Nanobody designs against a WbuC family cupin fold metalloprotein

The target was a cupin fold metalloprotein of the WbuC family, from Hyphomicrobiales.

Target sequence: MIEGFTTVNPSVFTGEGDGVTVTAQAVAAVCTAAKLAPNGRARLILHHGADDILHEMIIALPPTSCDHPHINFRSGKSFMALSGRFAVMRFTDEGDLLPPVILDAAGKNAAIMMRLRTPVWHTIIPLEGEVAFLETNSGPFTGNFFAEWFPAEDGEREVYTENLRRAAREADTRS

Starting nanobody, numbered sequentially along the chain like the target: DVQLVESGGGLVQPGGSLRLSCAASESLSKFKNMAWYRQGPGEQRELVAVINSGGDTDYADSVKGRFTISRDNAKNMVYLLMSNLRPEDTAVYYCNRFRGEPWGQGTQVTVSS

Backbone model:
Amino acid sequence: MIEGFTTVNPSVFTGEGDGVTVTAQAVAAVCTAAKLAPNGRARLILHHGADDILHEMIIALPPTSCDHPHINFRSGKSFMALSGRFAVMRFTDEGDLLPPVILDAAGKNAAIMMRLRTPVWHTIIPLEGEVAFLETNSGPFTGNFFAEWFPAEDGEREVYTENLRRAAREADTRS
Amino acid sequence: DVQLVESGGGLVQPGGSLRLSCAASESLSKFKNMAWYRQGPGEQRELVAVINSGGDTDYADSVKGRFTISRDNAKNMVYLLMSNLRPEDTAVYYCNRFRGEPWGQGTQVTVSS
């Protein structure tokens, strides 16, 4: 249970009332929920629903998270670090990794926010601490579009994912 | 190796309609995202419409409200229904996986009086 939020399911919590506030305790709680969630993430929904023209969510990721790389066709997207340290991984249409961008909630040798101004294939790799960030994008929500070049088979996918984690860690030590 | 063959293009007057078809040589259920693109004379190929495996769709602003993408996984077909066509819609239309390669021959759509 997270104060000020209604539980939709164990990984999804929606804000209530005229003004939705997010406390440090709420961020910590959604990070805890992310560790327990079957889908490996949890979120606080701040906007009114899928039809809202401004979508804002607090997303928490467990340390092993590597979501399927995806793209939002219509819009850019913003990430603002609220807890922990993570890498924004971006890819060409062919699946080639662009230089990772490190975000850190405390700003320690890293940015605190990134705006993807145009649609680009991306995913998030957690690096340190309990990772949570504000994600902002335009609505209405039209669905997620997942990269075809991400391996479908479990064995190949595990190798690919570990290579992404290695690339993120390497970028972190060189930033 | 999946082959994608576009058809249904032609000459049409402004305000008219066309339905483009895309036949796949293998099951479409293997592909998460299918798309239609177009390329006008001297222009870069641009995304027109996308559809994911769950049936969610999105469109370029220039065609929203006029074009409808759909897929029929049982028939291995992807469609683009185009209505209220304008001269600016004149292009070669291509079907592919969203942001995929390589490209087929496409089907020519010409909107002219």

All structures and binding effects described here were computed, and none was measured.

Design 1. The binder's asparagine 33 was changed to serine and arginine 99 to proline. In CDR1, Asn33 had touched target Phe145 and hydrogen-bonded to Phe146 and Glu148; in CDR3, Arg99 had lain against target Ile71 and formed a salt bridge with Asp93. The edits left the predicted hold looser than that of the starting nanobody, which remained the working design. No reliable complex was modelled. Proline cannot form the salt bridge, a plausible cost, but either edit could have been responsible.

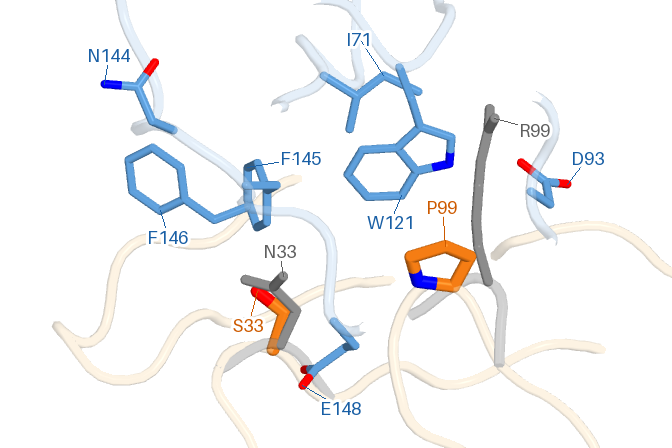
Arginine 99 to proline and asparagine 33 to serine, overlaid on the earlier complex, with old side chains gray, new ones orange and target residues, including Asp93 and Phe145, blue. These views use one predicted model apiece and draw its polar contacts as dashes; only those that persist from model to model count as bonds in the text.

Design 2. Aspartate 56 was changed to glutamate in CDR2 and glycine 100 to methionine in CDR3. Asp56 had rested against target Gly143, while Gly100 had no steady partner. Binding-wise, the variant was predicted to be improved, and it became the working design. Glu56 still met Gly143 and Met100 reached target Glu148, although binder Asn33 lost contact with target Phe145. The methionine's added surface may have helped, but the edits were not separated.

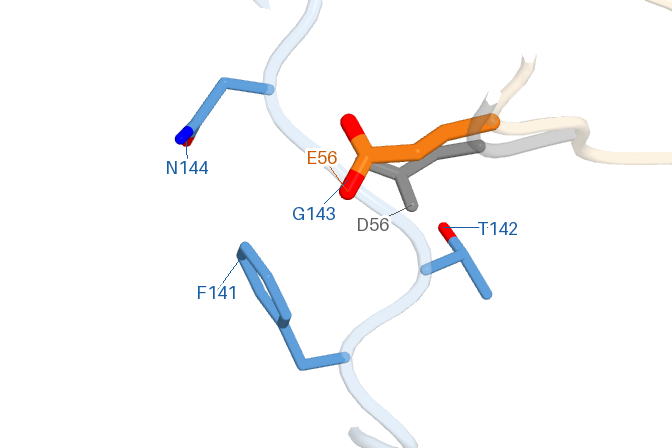
Aspartate 56 to glutamate, with target Thr142, Gly143 and Asn144.

Design 3. Asparagine 33 was changed to phenylalanine and aspartate 58 to proline. Asn33 had hydrogen-bonded to the backbone of target Phe146; Asp58, in CDR2, had a salt bridge to target Arg74 and a hydrogen bond to Thr142. Predicted affinity stood far below that of the working design. The binder could not be placed with confidence. Neither new side chain could supply those polar bonds, so both may have contributed.

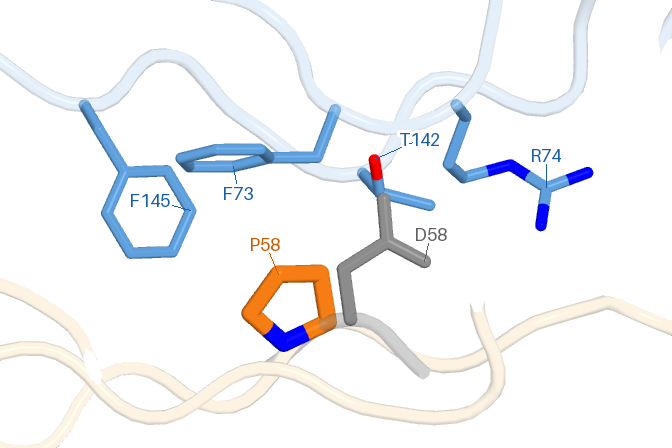
Aspartate 58 to proline, with target Phe73, Arg74 and Thr142.

Design 4. Aspartate 58 was changed to glutamate and methionine 100 to leucine. Asp58 had engaged target Arg74 and Thr142, and Met100 target Glu148. The edits left the modelled hold about as it was and were not kept. Glu58 preserved the polar bonds and also touched target Phe73 and Phe145, while Leu100 still met Glu148. Both positions apparently tolerated a side chain of similar chemistry.

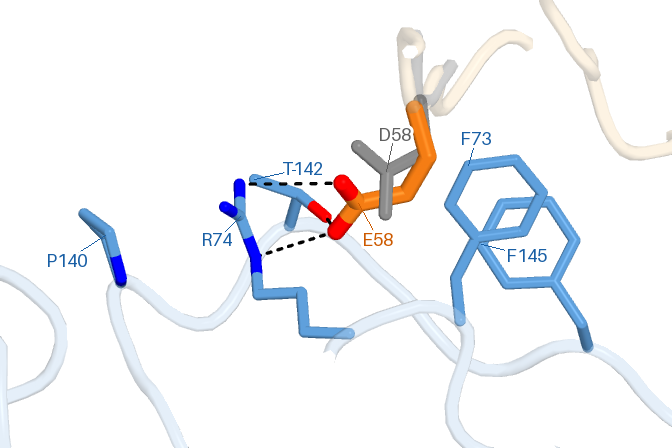
Aspartate 58 to glutamate, with target Phe73, Arg74, Thr142 and Phe145.

Design 5. Arginine 99 was changed to alanine. The arginine had lain against target Ile71 and Trp121 and paired its charge with Asp93. In binding terms, the variant was predicted to be severely impaired relative to the working design. No dependable complex emerged. A methyl group offers neither the charge nor the reach of arginine, which probably explained the loss.

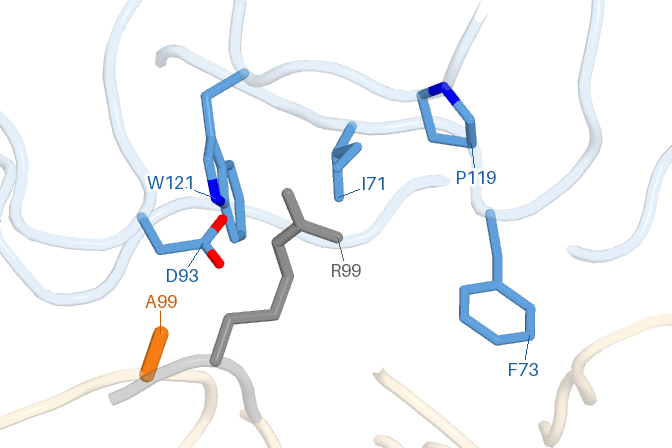
Arginine 99 to alanine, with target Ile71, Asp93 and Trp121.

Design 6. In CDR3, arginine 97 was changed to glutamate and phenylalanine 98 to tryptophan. Arg97 had formed a salt bridge with target Glu148, and Phe98 had sat among target Ile71, Phe73, Trp121 and Phe145. Computed affinity fell far below that of the working design. The binding arrangement was uncertain. Repulsion from Glu148 or crowding by the larger ring could each have accounted for this.

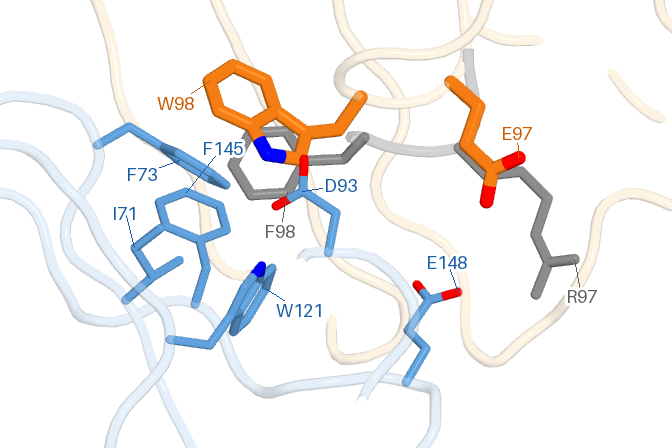
Phenylalanine 98 to tryptophan and arginine 97 to glutamate, with target Phe73, Trp121 and Glu148.

Design 7. Glutamate 56, which had rested against target Gly143, was changed to proline. The edit left the predicted hold far looser than in the working design. The complex could not be modelled reliably. Proline restricts the backbone and removes its amide hydrogen, so it may have distorted CDR2 between binder Asn52 and Asp58, both of which bonded to the target.

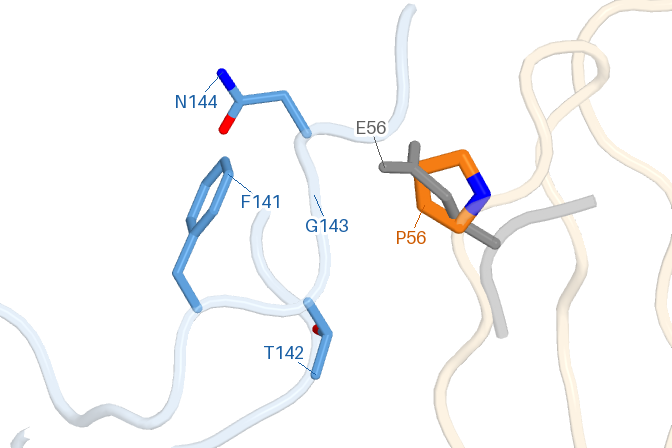
Glutamate 56 to proline, with target Phe141 through Asn144.

Design 8. Threonine 57 was changed to alanine in CDR2, where it had only grazed target Thr142 and Phe145. Binding-wise, the variant was modelled as improved, and it became the working design. Ala57 made just a glancing contact with Thr142, so the contacts did not explain the gain.

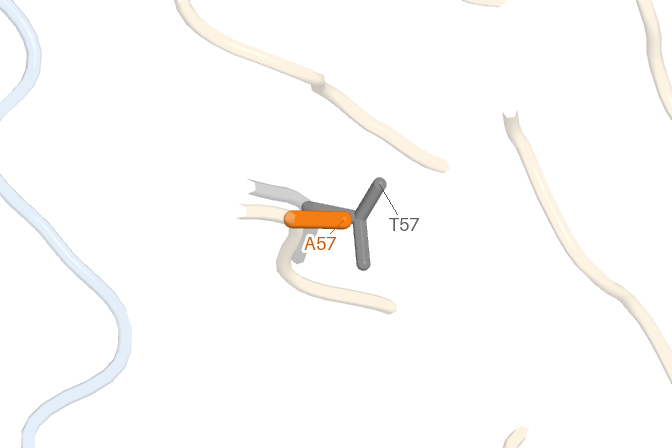
Threonine 57 to alanine, with no target residue near enough to draw.

Design 9. Lysine 30 was changed to glycine and phenylalanine 98 to histidine. Lys30, in CDR1, had brushed target Glu148, and Phe98 had leaned on target Ile71 and Trp121. Predicted affinity stood below that of the working design. Gly30 still brushed Glu148; His98 touched target Phe73 and Trp121 and hydrogen-bonded to Asp93 and Trp121. Binder Asp58 lost target Phe73, and binder Arg99 lost Ile71. A polar ring may have suited this hydrophobic patch poorly despite its new bonds, though glycine could also have loosened CDR1.

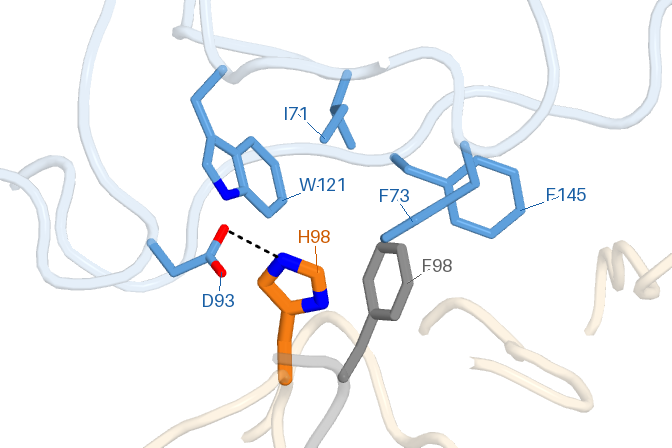
Phenylalanine 98 to histidine, with target Ile71, Phe73, Asp93 and Trp121.

Design 10. Asparagine 52 was changed to serine in CDR2. The asparagine had hydrogen-bonded to the backbone of target Asn144 and touched Phe145. The edit left the computed hold looser than in the working design. Ser52 kept the Phe145 contact but lost the bond, probably because it was too short. Binder Glu56 also lost target Gly143, while binder Asn33 regained Phe145.

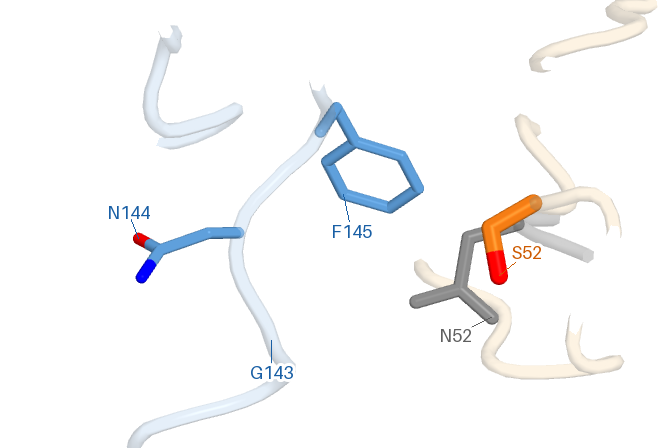
Asparagine 52 to serine, with target Gly143, Asn144 and Phe145.

Design 11. Isoleucine 51, a CDR2 residue in marginal contact with target Phe145, was changed to tryptophan. For binding, the variant was predicted to be impaired relative to the working design. Trp51 remained marginal, and binder Phe98 gained contact with Phe145. These contacts did not explain the loss; the bulky ring may have disturbed the nanobody's own packing.

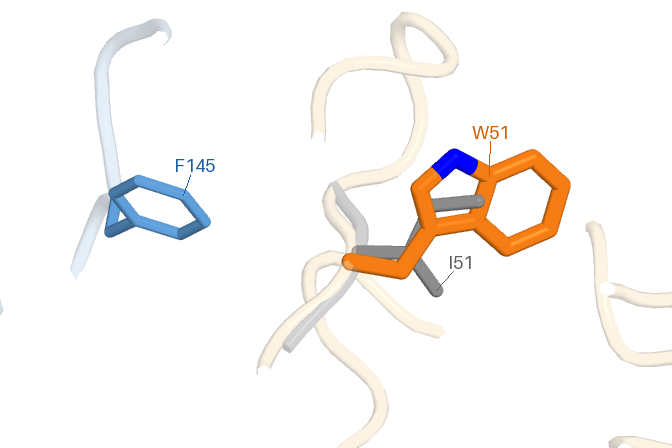
Isoleucine 51 to tryptophan, with target Phe145.

Design 12. Asparagine 52 was changed to arginine and phenylalanine 98 to isoleucine. Asn52 had engaged target Asn144 and Phe145, and Phe98 target Ile71 and Trp121. Expected affinity stood far below that of the working design. No trustworthy placement was found. Arginine may have been too long for the backbone bond to Asn144, or isoleucine's branching near its backbone may have fitted poorly; neither effect was isolated.

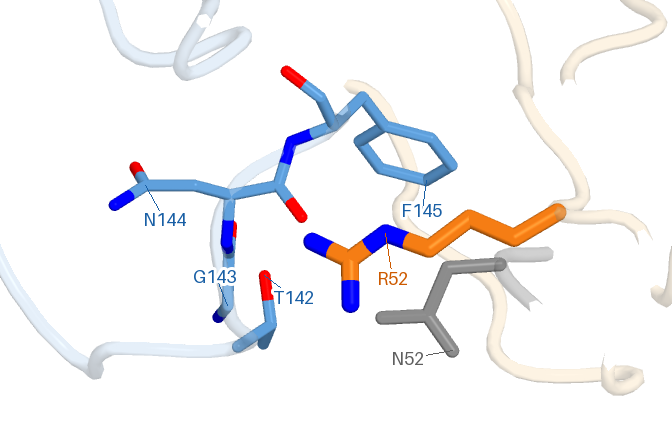
Asparagine 52 to arginine, with target Thr142 through Phe145.

Design 13. Glycine 54, which lay in CDR2 without a steady target partner, was changed to alanine. The edit left the predicted hold about as it was, and the working design stayed the same. Ala54 likewise made no lasting contact, suggesting room for a methyl group but little for it to do.

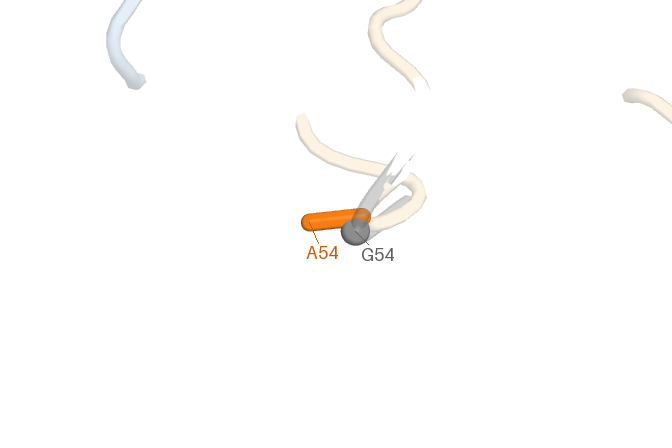
Glycine 54 to alanine, with no target residue near enough to draw.

Design 14. Arginine 99 was changed to isoleucine. The arginine had touched target Ile71 and formed the salt bridge with Asp93. Binding-wise, the variant was computed to be greatly impaired against the working design. Its contacts could not be assigned reliably. Together with the alanine result, this suggested that hydrophobic bulk could not replace a long, positively charged side chain.

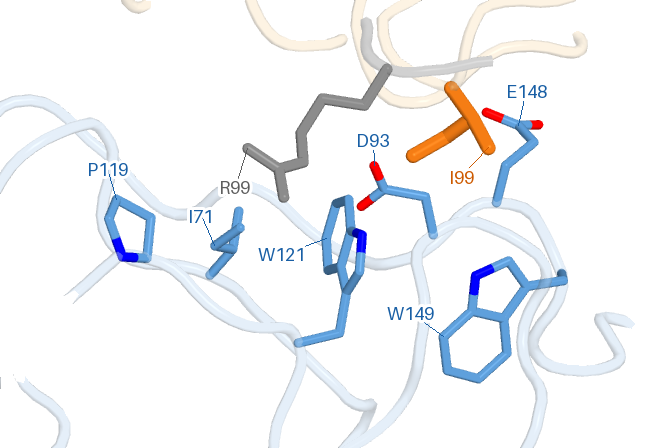
Arginine 99 to isoleucine, overlaid on the earlier complex, with target Ile71, Asp93 and Trp121.

Design 15. Isoleucine 51, which had only grazed target Phe145, was changed to leucine. Predicted affinity stood roughly level with that of the working design, and the edit was not kept. Leu51 grazed the same residue. The position seemed to accept an aliphatic side chain of equal size more readily than tryptophan.

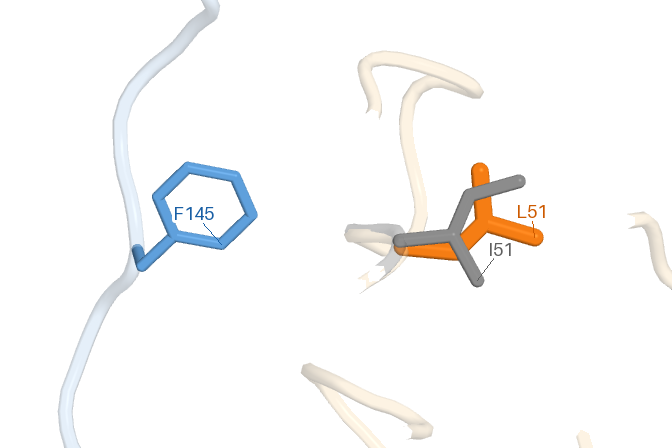
Isoleucine 51 to leucine, with target Phe145.

Design 16. Glutamate 101, a CDR3 residue with no steady target contact, was changed to lysine. The edit left the modelled hold tighter and entered the working design. Lys101 had no steady partner either, so direct contacts gave no explanation. The charge reversal may have improved longer-range attraction to a site containing target Asp93, Glu94 and Glu148.

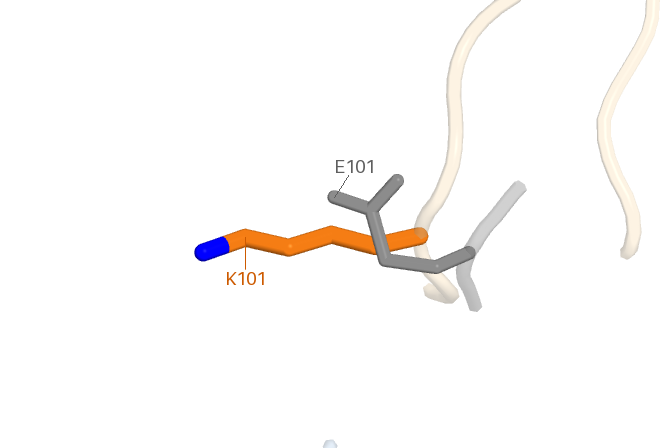
Glutamate 101 to lysine, with no target residue near enough to draw.

Design 17. Glycine 54 was changed to alanine and phenylalanine 98 to leucine. Gly54 had lacked a steady partner, while Phe98 had leaned on target Ile71 and Trp121. In binding terms, the variant was predicted to be improved, and it became the working design. Ala54 found no partner; Leu98 met target Phe73 and Trp121, and binder Asp58 lost Phe73. Since Ala54 alone had changed little in design 13, leucine was the likelier cause, perhaps fitting the aromatic patch better.

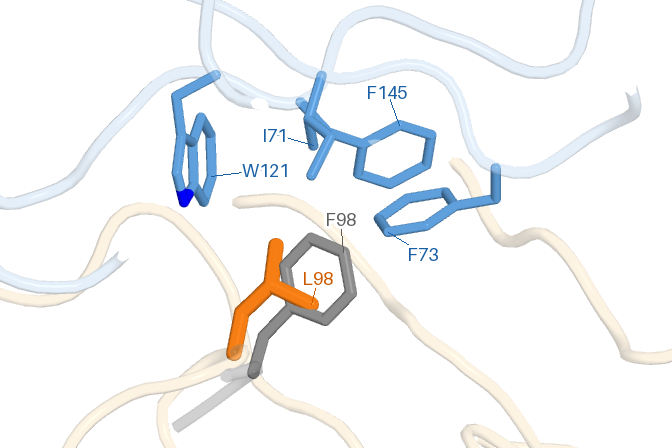
Phenylalanine 98 to leucine, with target Ile71, Phe73, Trp121 and Phe145.

Design 18. Lysine 32 was changed to isoleucine in CDR1 and glycine 55 to arginine in CDR2. Lys32 had touched target His68, Phe146 and Glu148, with a backbone hydrogen bond to Glu148; Gly55 had no steady contact. Predicted affinity stood above that of the working design, and both edits were kept. Ile32 retained only the Glu148 interactions, Arg55 had no steady partner, and binder Asp58 regained target Phe73. The contacts did not reveal which edit helped.

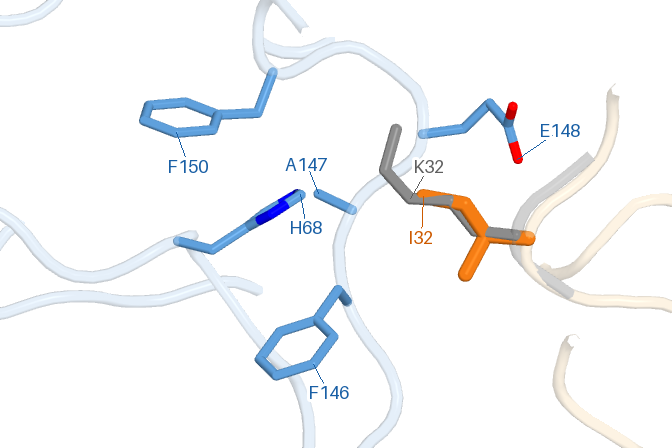
Lysine 32 to isoleucine, with target His68, Phe146 and Glu148.

Design 18 was the best overall, with a confidently modelled interface and predicted binding far better than at the start. It carried the new residues Ile32, Ala54, Arg55, Glu56, Ala57, Leu98, Met100 and Lys101.

Final sequence: DVQLVESGGGLVQPGGSLRLSCAASESLSKFINMAWYRQGPGEQRELVAVINSAREADYADSVKGRFTISRDNAKNMVYLLMSNLRPEDTAVYYCNRLRMKPWGQGTQVTVSS

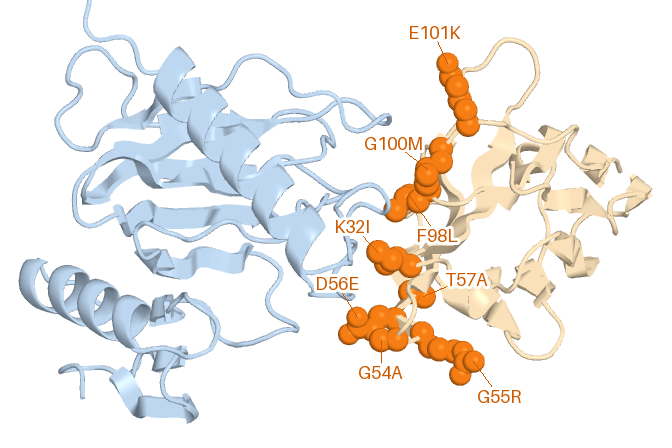
The whole final complex, with the target pale blue, the binder pale orange and side chains that differ from the start as orange spheres.

The predictions favored a binder that covered the target's hydrophobic patch and paired with the charges around it. In CDR3, that meant arginine at 99 for target Asp93, beside a hydrophobic residue at 98, probably best leucine, for target Phe73 and Trp121. Binder Arg97 paired with target Glu148, which methionine or leucine at 100 also touched. Binder Leu47 and Val50 added cover over Phe73, while an acidic residue at 58 and binder Asp61 met target Arg74.

Along the target loop from Thr142 to Glu148, the favored designs kept hydrogen bonds from binder Asp58, Asn52, Asn33 and the backbone at 32. Alanine at 57 and lysine at 101 each improved predicted binding with little or no direct contact.

The predictions argued against replacing binder Arg99 with a nonpolar residue, shortening Asn52, or placing proline at 56 or tryptophan at 51. Replacing Asn33, introducing proline at 58, arginine at 52 or glutamate at 97, and putting histidine, tryptophan or isoleucine at 98 were also disfavored, though less certainly, because each came with another edit.